The starting design is an antibody Fv modelled against a DSP1-like high mobility group protein from Rhagoletis, possibly just one domain of it. The effects on binding described here are reasonable, but they and the structures are computed, not measured.

Target: MDPIAPKRSLSAFFWFCNEERSKVKAANPEYGFGDIAKELGRKWSNVDPEVKQRYVLLAEKDKARYDREMTEFKTSGKIPTK

Starting design: VH: EVQLQESGAELMKPGASVKISCKATGYNLLDYFMEWIKQRPGHSLEWIGEINPKLEGAYYNEKVKGKVTFTADASSNTAYMQLSSLTSEDSAVYYCARNDGYDAYWGQGTTLTVSS VL: DIELTQSPATLSVTPGDSVSLSCRASQSVSFFLHWYQQKSHESPRLLIKYAKYLASGIPSRFSGSGSGTDFTLSINSVETEDFGVYFCQQSNSHPFTFGGGTKLDIK

This is the structural model for those sequences.
């Protein structure tokens, strides 16, 4: 059983994937993992700069959250066991 | 315990394709990023990219753009990396790794040899 | 791409010596710098995560310090099992990158 640690922060691209994944699947019900991943990559490459910046800001906030939580996790020494 | 078990060594001809598997045990593949790393003999480690299996997103190092495809299969708890159009530059040991938790877990490595 | 430069390339020491290994980044990686050990024919083993936090099961003779662009891995009283190659790796921004390595050899 893994020690419980803070979840890794998502980059701007993976925040984009989080929001766009279901739309890609709905538009392409036959797609498997590889096709979905390829399409998300393609869409990200063509994303409007203003939209891209929104995901960059989400990623910055998430990174700050991860840094704070990891610092507290290591400092507290508390690792839940199950 | 967490373990990553990679598929066995591969001997391939130039121009072929190969698919390396990485079976995860001891945790759910969907809960963590999976990274792939290349190491050529006498060279440092080279990050190939990563997938988030839950988000179905894959990020590739630009150096391997068009060469590599990542996939994952939740039902078998296994991640895959496919390399296409093989050349001698692809001869290396390839690792899968889960590094986004508290600790790091690496596969044992898959040796790929590409020769004519 | 963020380049990580490790020095020295090779370090020859006697067991019991204390050593410091340097990793310098071409631009800030904040604290997202990790240290790995790799012995011949083995997978890399995480030593230090997030610049200074020991991974599970790593002896306290290992320590890490630094932030931004300059990082140090220290080994207090090197033991025979510590010989191998040490890599730093950044996870601040894509693509993640590794340093060229420092080989720690027995004298």

Numbering runs sequentially along each chain, without an antibody numbering scheme. The heavy chain, chiefly through CDR-H2, covers target Leu10, Phe13, Phe14 and Phe33. Heavy Glu50 forms a salt bridge with target Arg8, and heavy Glu56 pairs with target Arg21 and Lys25. The light chain lies along the target helix bearing Lys63, Tyr66, Met70 and Lys74.

## Heavy CDR-H1 and CDR-H3

What follows from heavy Asp31→Gln/Tyr102→Ile/Tyr105→Phe? Predicted affinity decreases sharply, and the starting design remains the running best. Tyr102 rests against target Pro3 and Phe73, whereas Tyr105 only grazes target Asp2 and Asp31 has no stable contact. The variant cannot be placed reliably on the target. Losing the ring at 102 is a possible cause, but the three edits cannot be separated.

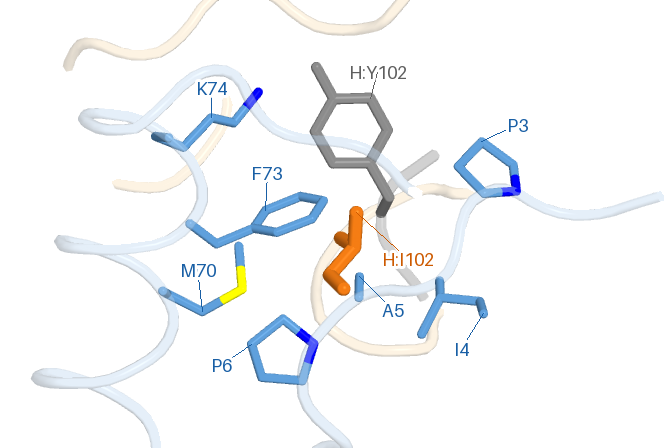
Heavy Tyr102→Ile is overlaid on the earlier pose near target Pro3 and Phe73, with the old side chain gray, the new one orange and target residues blue. Each close-up shows one of several predicted models, with close polar atoms joined by dashes; the discussion ignores those that don't recur across predictions.

## A hydroxyl in CDR-L1

How does light Phe32→Tyr fare? It is predicted to be beneficial and becomes the running best. Phenylalanine touches only target Tyr66. Tyrosine keeps that contact, adds target Lys63 and Asp67, and hydrogen-bonds to Asp67, which neighboring light Phe31 now also touches. A ring with a polar tip seems well suited to an aromatic patch bordered by charges.

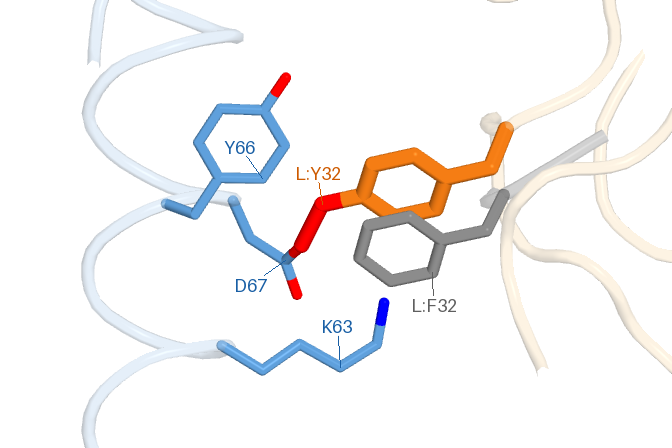
Light Phe32→Tyr is shown with target Lys63, Tyr66 and Asp67.

## Smaller side chains on both chains

What about heavy Arg98→Leu with light Tyr32→Ser/Tyr50→Leu? The combination is predicted to be neutral and is not kept. Ser32 merely brushes target Lys63. Leu50 retains target Met70 but gives up the tyrosine's contact with Lys74 and hydrogen bond to Tyr66. Heavy position 98 has no stable contact in either design. A new salt bridge from heavy Glu35 to target Arg8 may compensate, but other heavy-chain contacts disappear, so the result is not well explained.

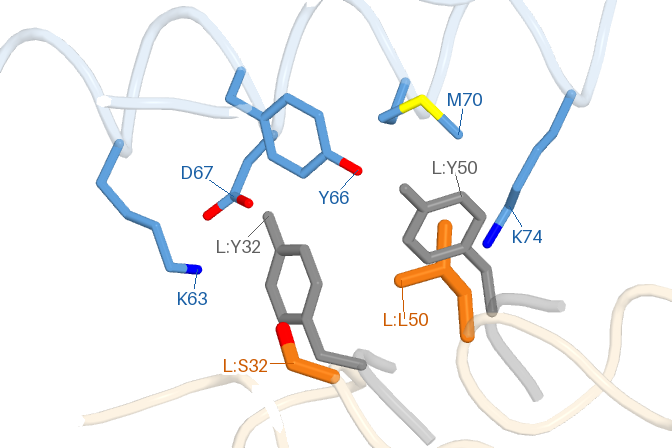
Light Tyr50→Leu and Tyr32→Ser are shown with target Lys63, Tyr66, Asp67, Met70 and Lys74.

## An amide in CDR-H3

What does heavy Gly101→Asn do? The calculation strongly disfavors it, and it is dropped. The glycine has no lasting target contact, and the variant yields no trustworthy pose. Glycine allows unusual backbone shapes, so the loop may be affected, but the contacts offer no explanation.

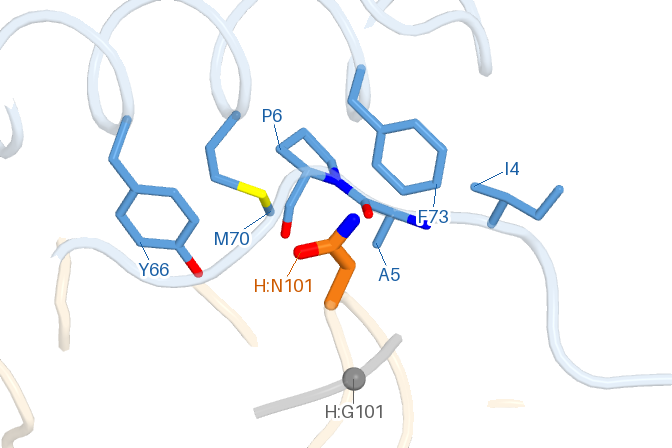
Heavy Gly101→Asn is overlaid on the earlier pose near target Ala5, Pro6, Tyr66 and Met70.

## A methyl in CDR-H2

How is heavy Gly57→Ala received? It is expected to give a weaker binder, so the glycine stays. Gly57 lightly touches target Phe13, Phe14, Cys17 and Phe33. Alanine presses on Phe14 and Cys17, while heavy Leu55 loses target Leu10 and light Phe31 trades target Asp67 for Lys74. In so close a fit, even a methyl may displace its neighbors.

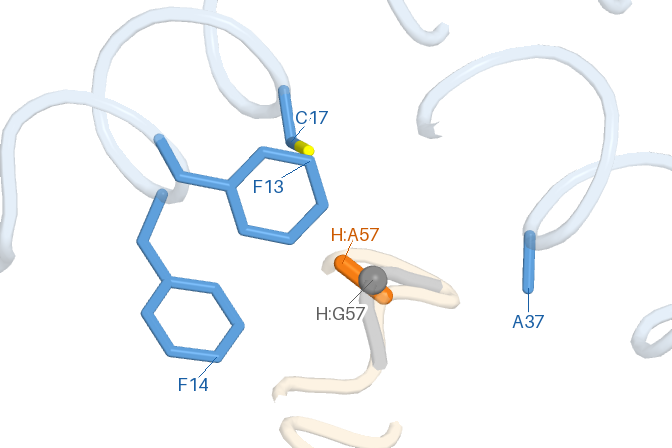
Heavy Gly57→Ala is shown with target Phe13, Phe14 and Cys17.

## Two aspartates

What happens with heavy Asn99→Asp and light Lys52→Asp? Predicted affinity increases, and both edits join the running best. Light Lys52 has no stable contact, but Asp52 forms a salt bridge with target Lys74, plausibly replacing repulsion with attraction. Heavy position 99 makes no steady contact before or after. Elsewhere, heavy Glu35 pairs with target Arg8 and light Tyr50 gains a backbone hydrogen bond with Lys74, though heavy Asp100 and light Phe31 each lose a contact. Neither edit can take sole credit.

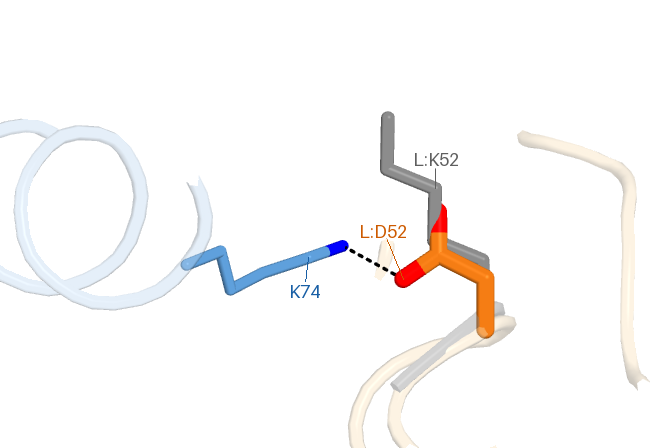
Light Lys52→Asp is shown with target Lys74.

## Around target Phe14

Where does heavy Asn52→Arg/Leu55→Ile lead? It is predicted to be deleterious and is set aside. Arg52 lies against target Phe14, as asparagine does. Ile55 keeps target Phe14 and Asn18 but exchanges Leu10 for Cys17 and Arg21. Losing Leu10 may matter, as may adding positive charge to a loop that faces target arginines.

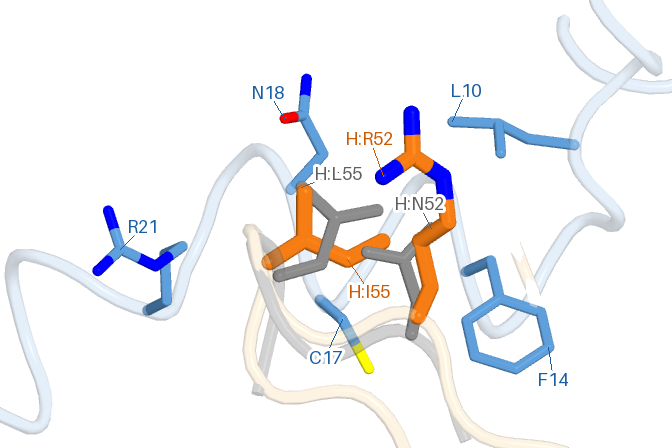
Heavy Leu55→Ile and Asn52→Arg are shown with target Leu10, Phe14, Cys17, Asn18 and Arg21.

## Edits in three loops

How does heavy Glu56→Asp/Gly101→Tyr with light Tyr50→Met compare? Predicted affinity is about unchanged, and the running best stands. The shorter Asp56 keeps the salt bridge to target Arg21 but not to Lys25. Where glycine now skims target Ala5, Tyr101 packs against Ala5, Met70 and Phe73. Light Met50 holds target Met70 and Lys74 without the hydrogen bond to Tyr66. Gains and losses may cancel.

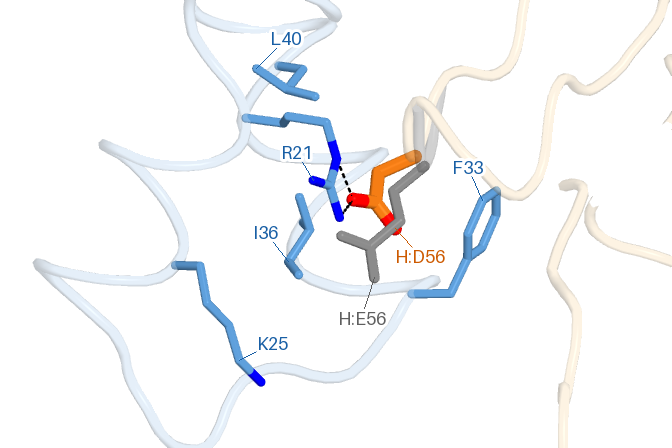
Heavy Glu56→Asp is shown with target Arg21, Lys25, Phe33 and Ile36.

## Returning to heavy position 101

What does heavy Gly101→Asn do in the present running best? This time it is predicted to be tolerated, without an advantage, and is not adopted. Asparagine contacts target Ala5 and Met70 and hydrogen-bonds to Tyr66 and the Pro6 backbone. Only heavy Asp99 and light Asp52 distinguish this design from the earlier attempt, suggesting that an edit's effect depends on its surroundings.

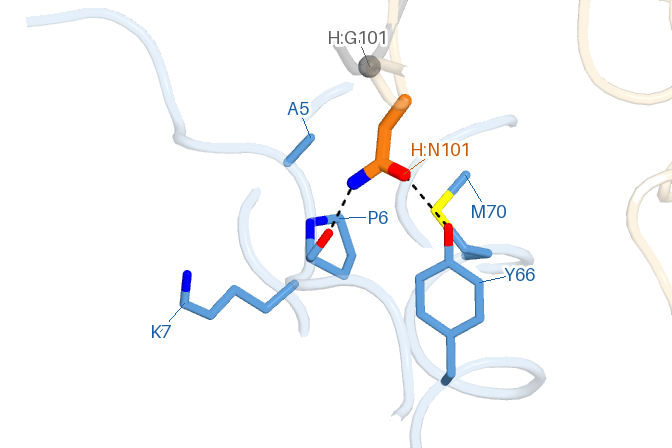
Heavy Gly101→Asn is shown with target Ala5, Pro6, Tyr66 and Met70.

## Two glycines and a valine

What comes of heavy Leu55→Gly with light Tyr53→Val/Asn92→Gly? The set is predicted to be severely damaging and is discarded. Gly55 loses leucine's packing on target Leu10, Phe14 and Asn18, and Gly92 loses the hydrogen bond to target Lys63. Val53 reaches target Lys74, where tyrosine has no stable contact. Heavy Glu56, heavy Tyr59 and light Phe96 each lose a contact too. Stripping side chains from both ends of the interface probably loosens the whole fit.

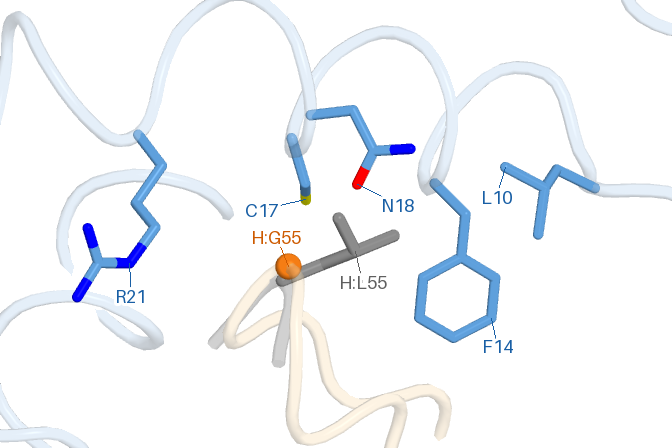
Heavy Leu55→Gly is shown with target Leu10, Phe14, Asn18 and Arg21.

## Two tryptophans

And heavy Glu50→Trp/Leu55→Trp? This design is expected to be a much weaker binder and is not kept. Both original residues touch target Phe14, and Glu50 also pairs with Arg8. No dependable pose emerges for the variant. Tryptophan cannot supply that salt bridge, and two bulky rings may crowd the site.

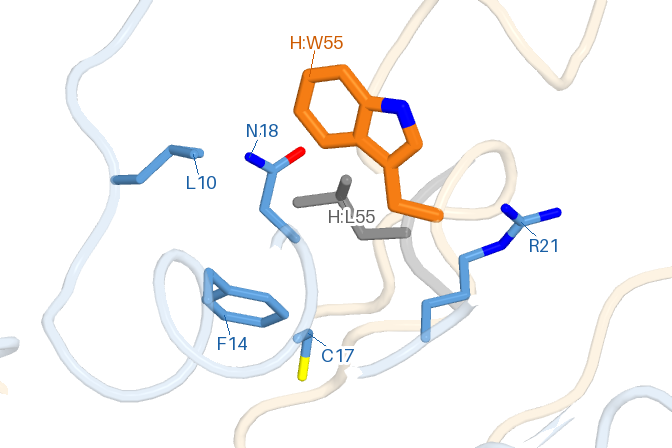
Heavy Leu55→Trp is overlaid on the earlier pose near target Leu10, Phe14 and Asn18.

## Around target Arg8

What is the effect of heavy Phe33→Val/Glu50→Ile? Predicted affinity falls steeply, leaving the running best in place. Heavy Phe33 covers target Arg8, Leu10 and Phe14, while valine holds none of them. Ile50 keeps Phe14 but loses the Arg8 salt bridge, and the pose shifts. The ring and the acid together appear to anchor this region.

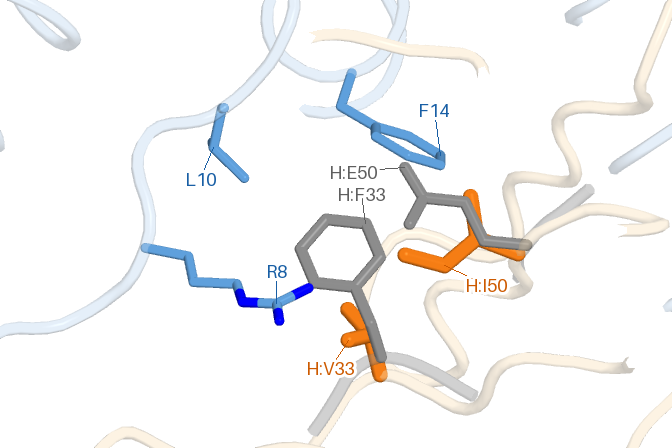
Heavy Phe33→Val and Glu50→Ile are shown with target Arg8, Leu10 and Phe14.

## An isoleucine in CDR-L1

What changes with light Phe31→Ile? The edit is predicted to be neutral, and phenylalanine is retained. The ring sits against target Met70 and Lys74, which isoleucine scarcely reaches. This packing seems to contribute little, perhaps because light Tyr50 covers the same residues.

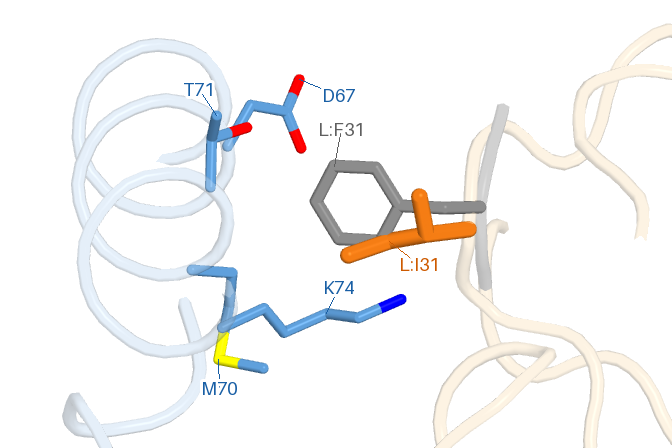
Light Phe31→Ile is shown with target Met70 and Lys74.

## An isoleucine and two aromatics

How does heavy Asp103→Ile with light Tyr50→Phe/His94→Tyr perform? The calculation favors it, making it the running best. Light His94 only grazes target Arg8, Ser11 and Phe14, whereas Tyr94 packs against Ser11 and hydrogen-bonds to it. Phe50 keeps target Met70 and Lys74 but loses the hydrogen bond to Tyr66. Heavy position 103 has no stable contact either way. Light Lys49 gains a salt bridge with target Asp2, while heavy Tyr102 loses target Phe73. The new polar contacts may explain the gain, though no edit is isolated.

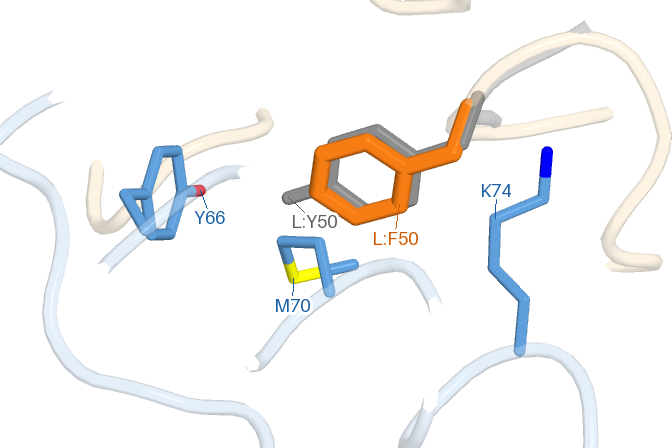
Light Tyr50→Phe is shown with target Tyr66, Met70 and Lys74.

## A charge reversal in CDR-H2

What results from heavy Leu55→Ala/Glu56→Arg? The pair is predicted to be deleterious and is not carried forward. Ala55 loses target Leu10 and only skims Phe14 and Asn18. Arg56 still lies against target Arg21, Phe33 and Ile36, but like charges replace the Arg21 salt bridge. Light Tyr94 also switches its hydrogen bond from target Ser11 to Arg8. Thinner packing and repulsion could both contribute.

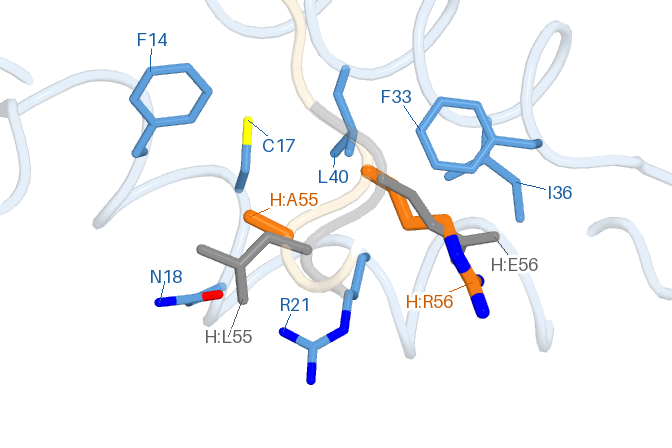
Heavy Glu56→Arg and Leu55→Ala are shown with target Phe14, Asn18, Arg21, Phe33 and Ile36.

## What this target wants

The overall best carries heavy Asn99→Asp/Asp103→Ile and light Phe32→Tyr/Tyr50→Phe/Lys52→Asp/His94→Tyr. It is expected to be a much stronger binder than the start, and its interface is modelled with confidence.

Final design: VH: EVQLQESGAELMKPGASVKISCKATGYNLLDYFMEWIKQRPGHSLEWIGEINPKLEGAYYNEKVKGKVTFTADASSNTAYMQLSSLTSEDSAVYYCARDDGYIAYWGQGTTLTVSS VL: DIELTQSPATLSVTPGDSVSLSCRASQSVSFYLHWYQQKSHESPRLLIKFADYLASGIPSRFSGSGSGTDFTLSINSVETEDFGVYFCQQSNSYPFTFGGGTKLDIK

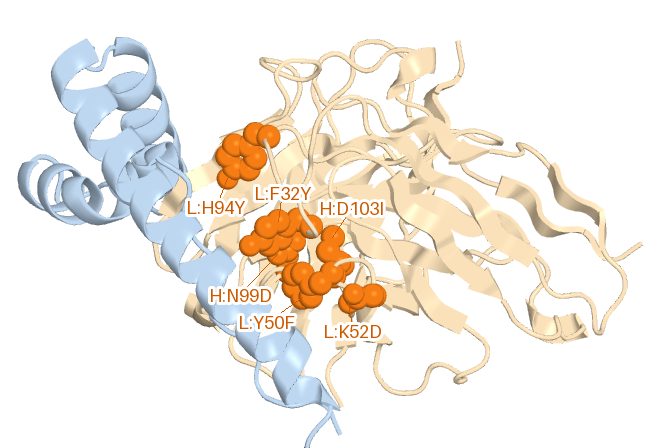
The final complex shows the target in pale blue and the binder in pale orange, with side chains that differ from the start as orange spheres.

The predictions favor acids opposite the target's basic residues. In the final model, heavy Glu35, Glu50 and Asp99 all pair with target Arg8, heavy Glu56 with Arg21, and light Asp52 with Lys74. They also favor close hydrophobic packing over target Leu10 and Phe14, supplied by heavy Phe33 and Leu55, with glycine at heavy 57.

On the light chain, tyrosines at 32 and 94 offer rings with hydrogen bonds to target Asp67 and Ser11, although only Tyr32 is supported by a single edit. Light 31 and 50 appear to accept several hydrophobic side chains, and heavy 101 depends on context.

The calculations argue against enlarging heavy Gly57, and against designs that replace heavy Phe33, Glu50, Leu55 or Tyr102 or add arginine to CDR-H2. Apart from Gly57, these warnings rest on combined edits, so each position's share remains uncertain.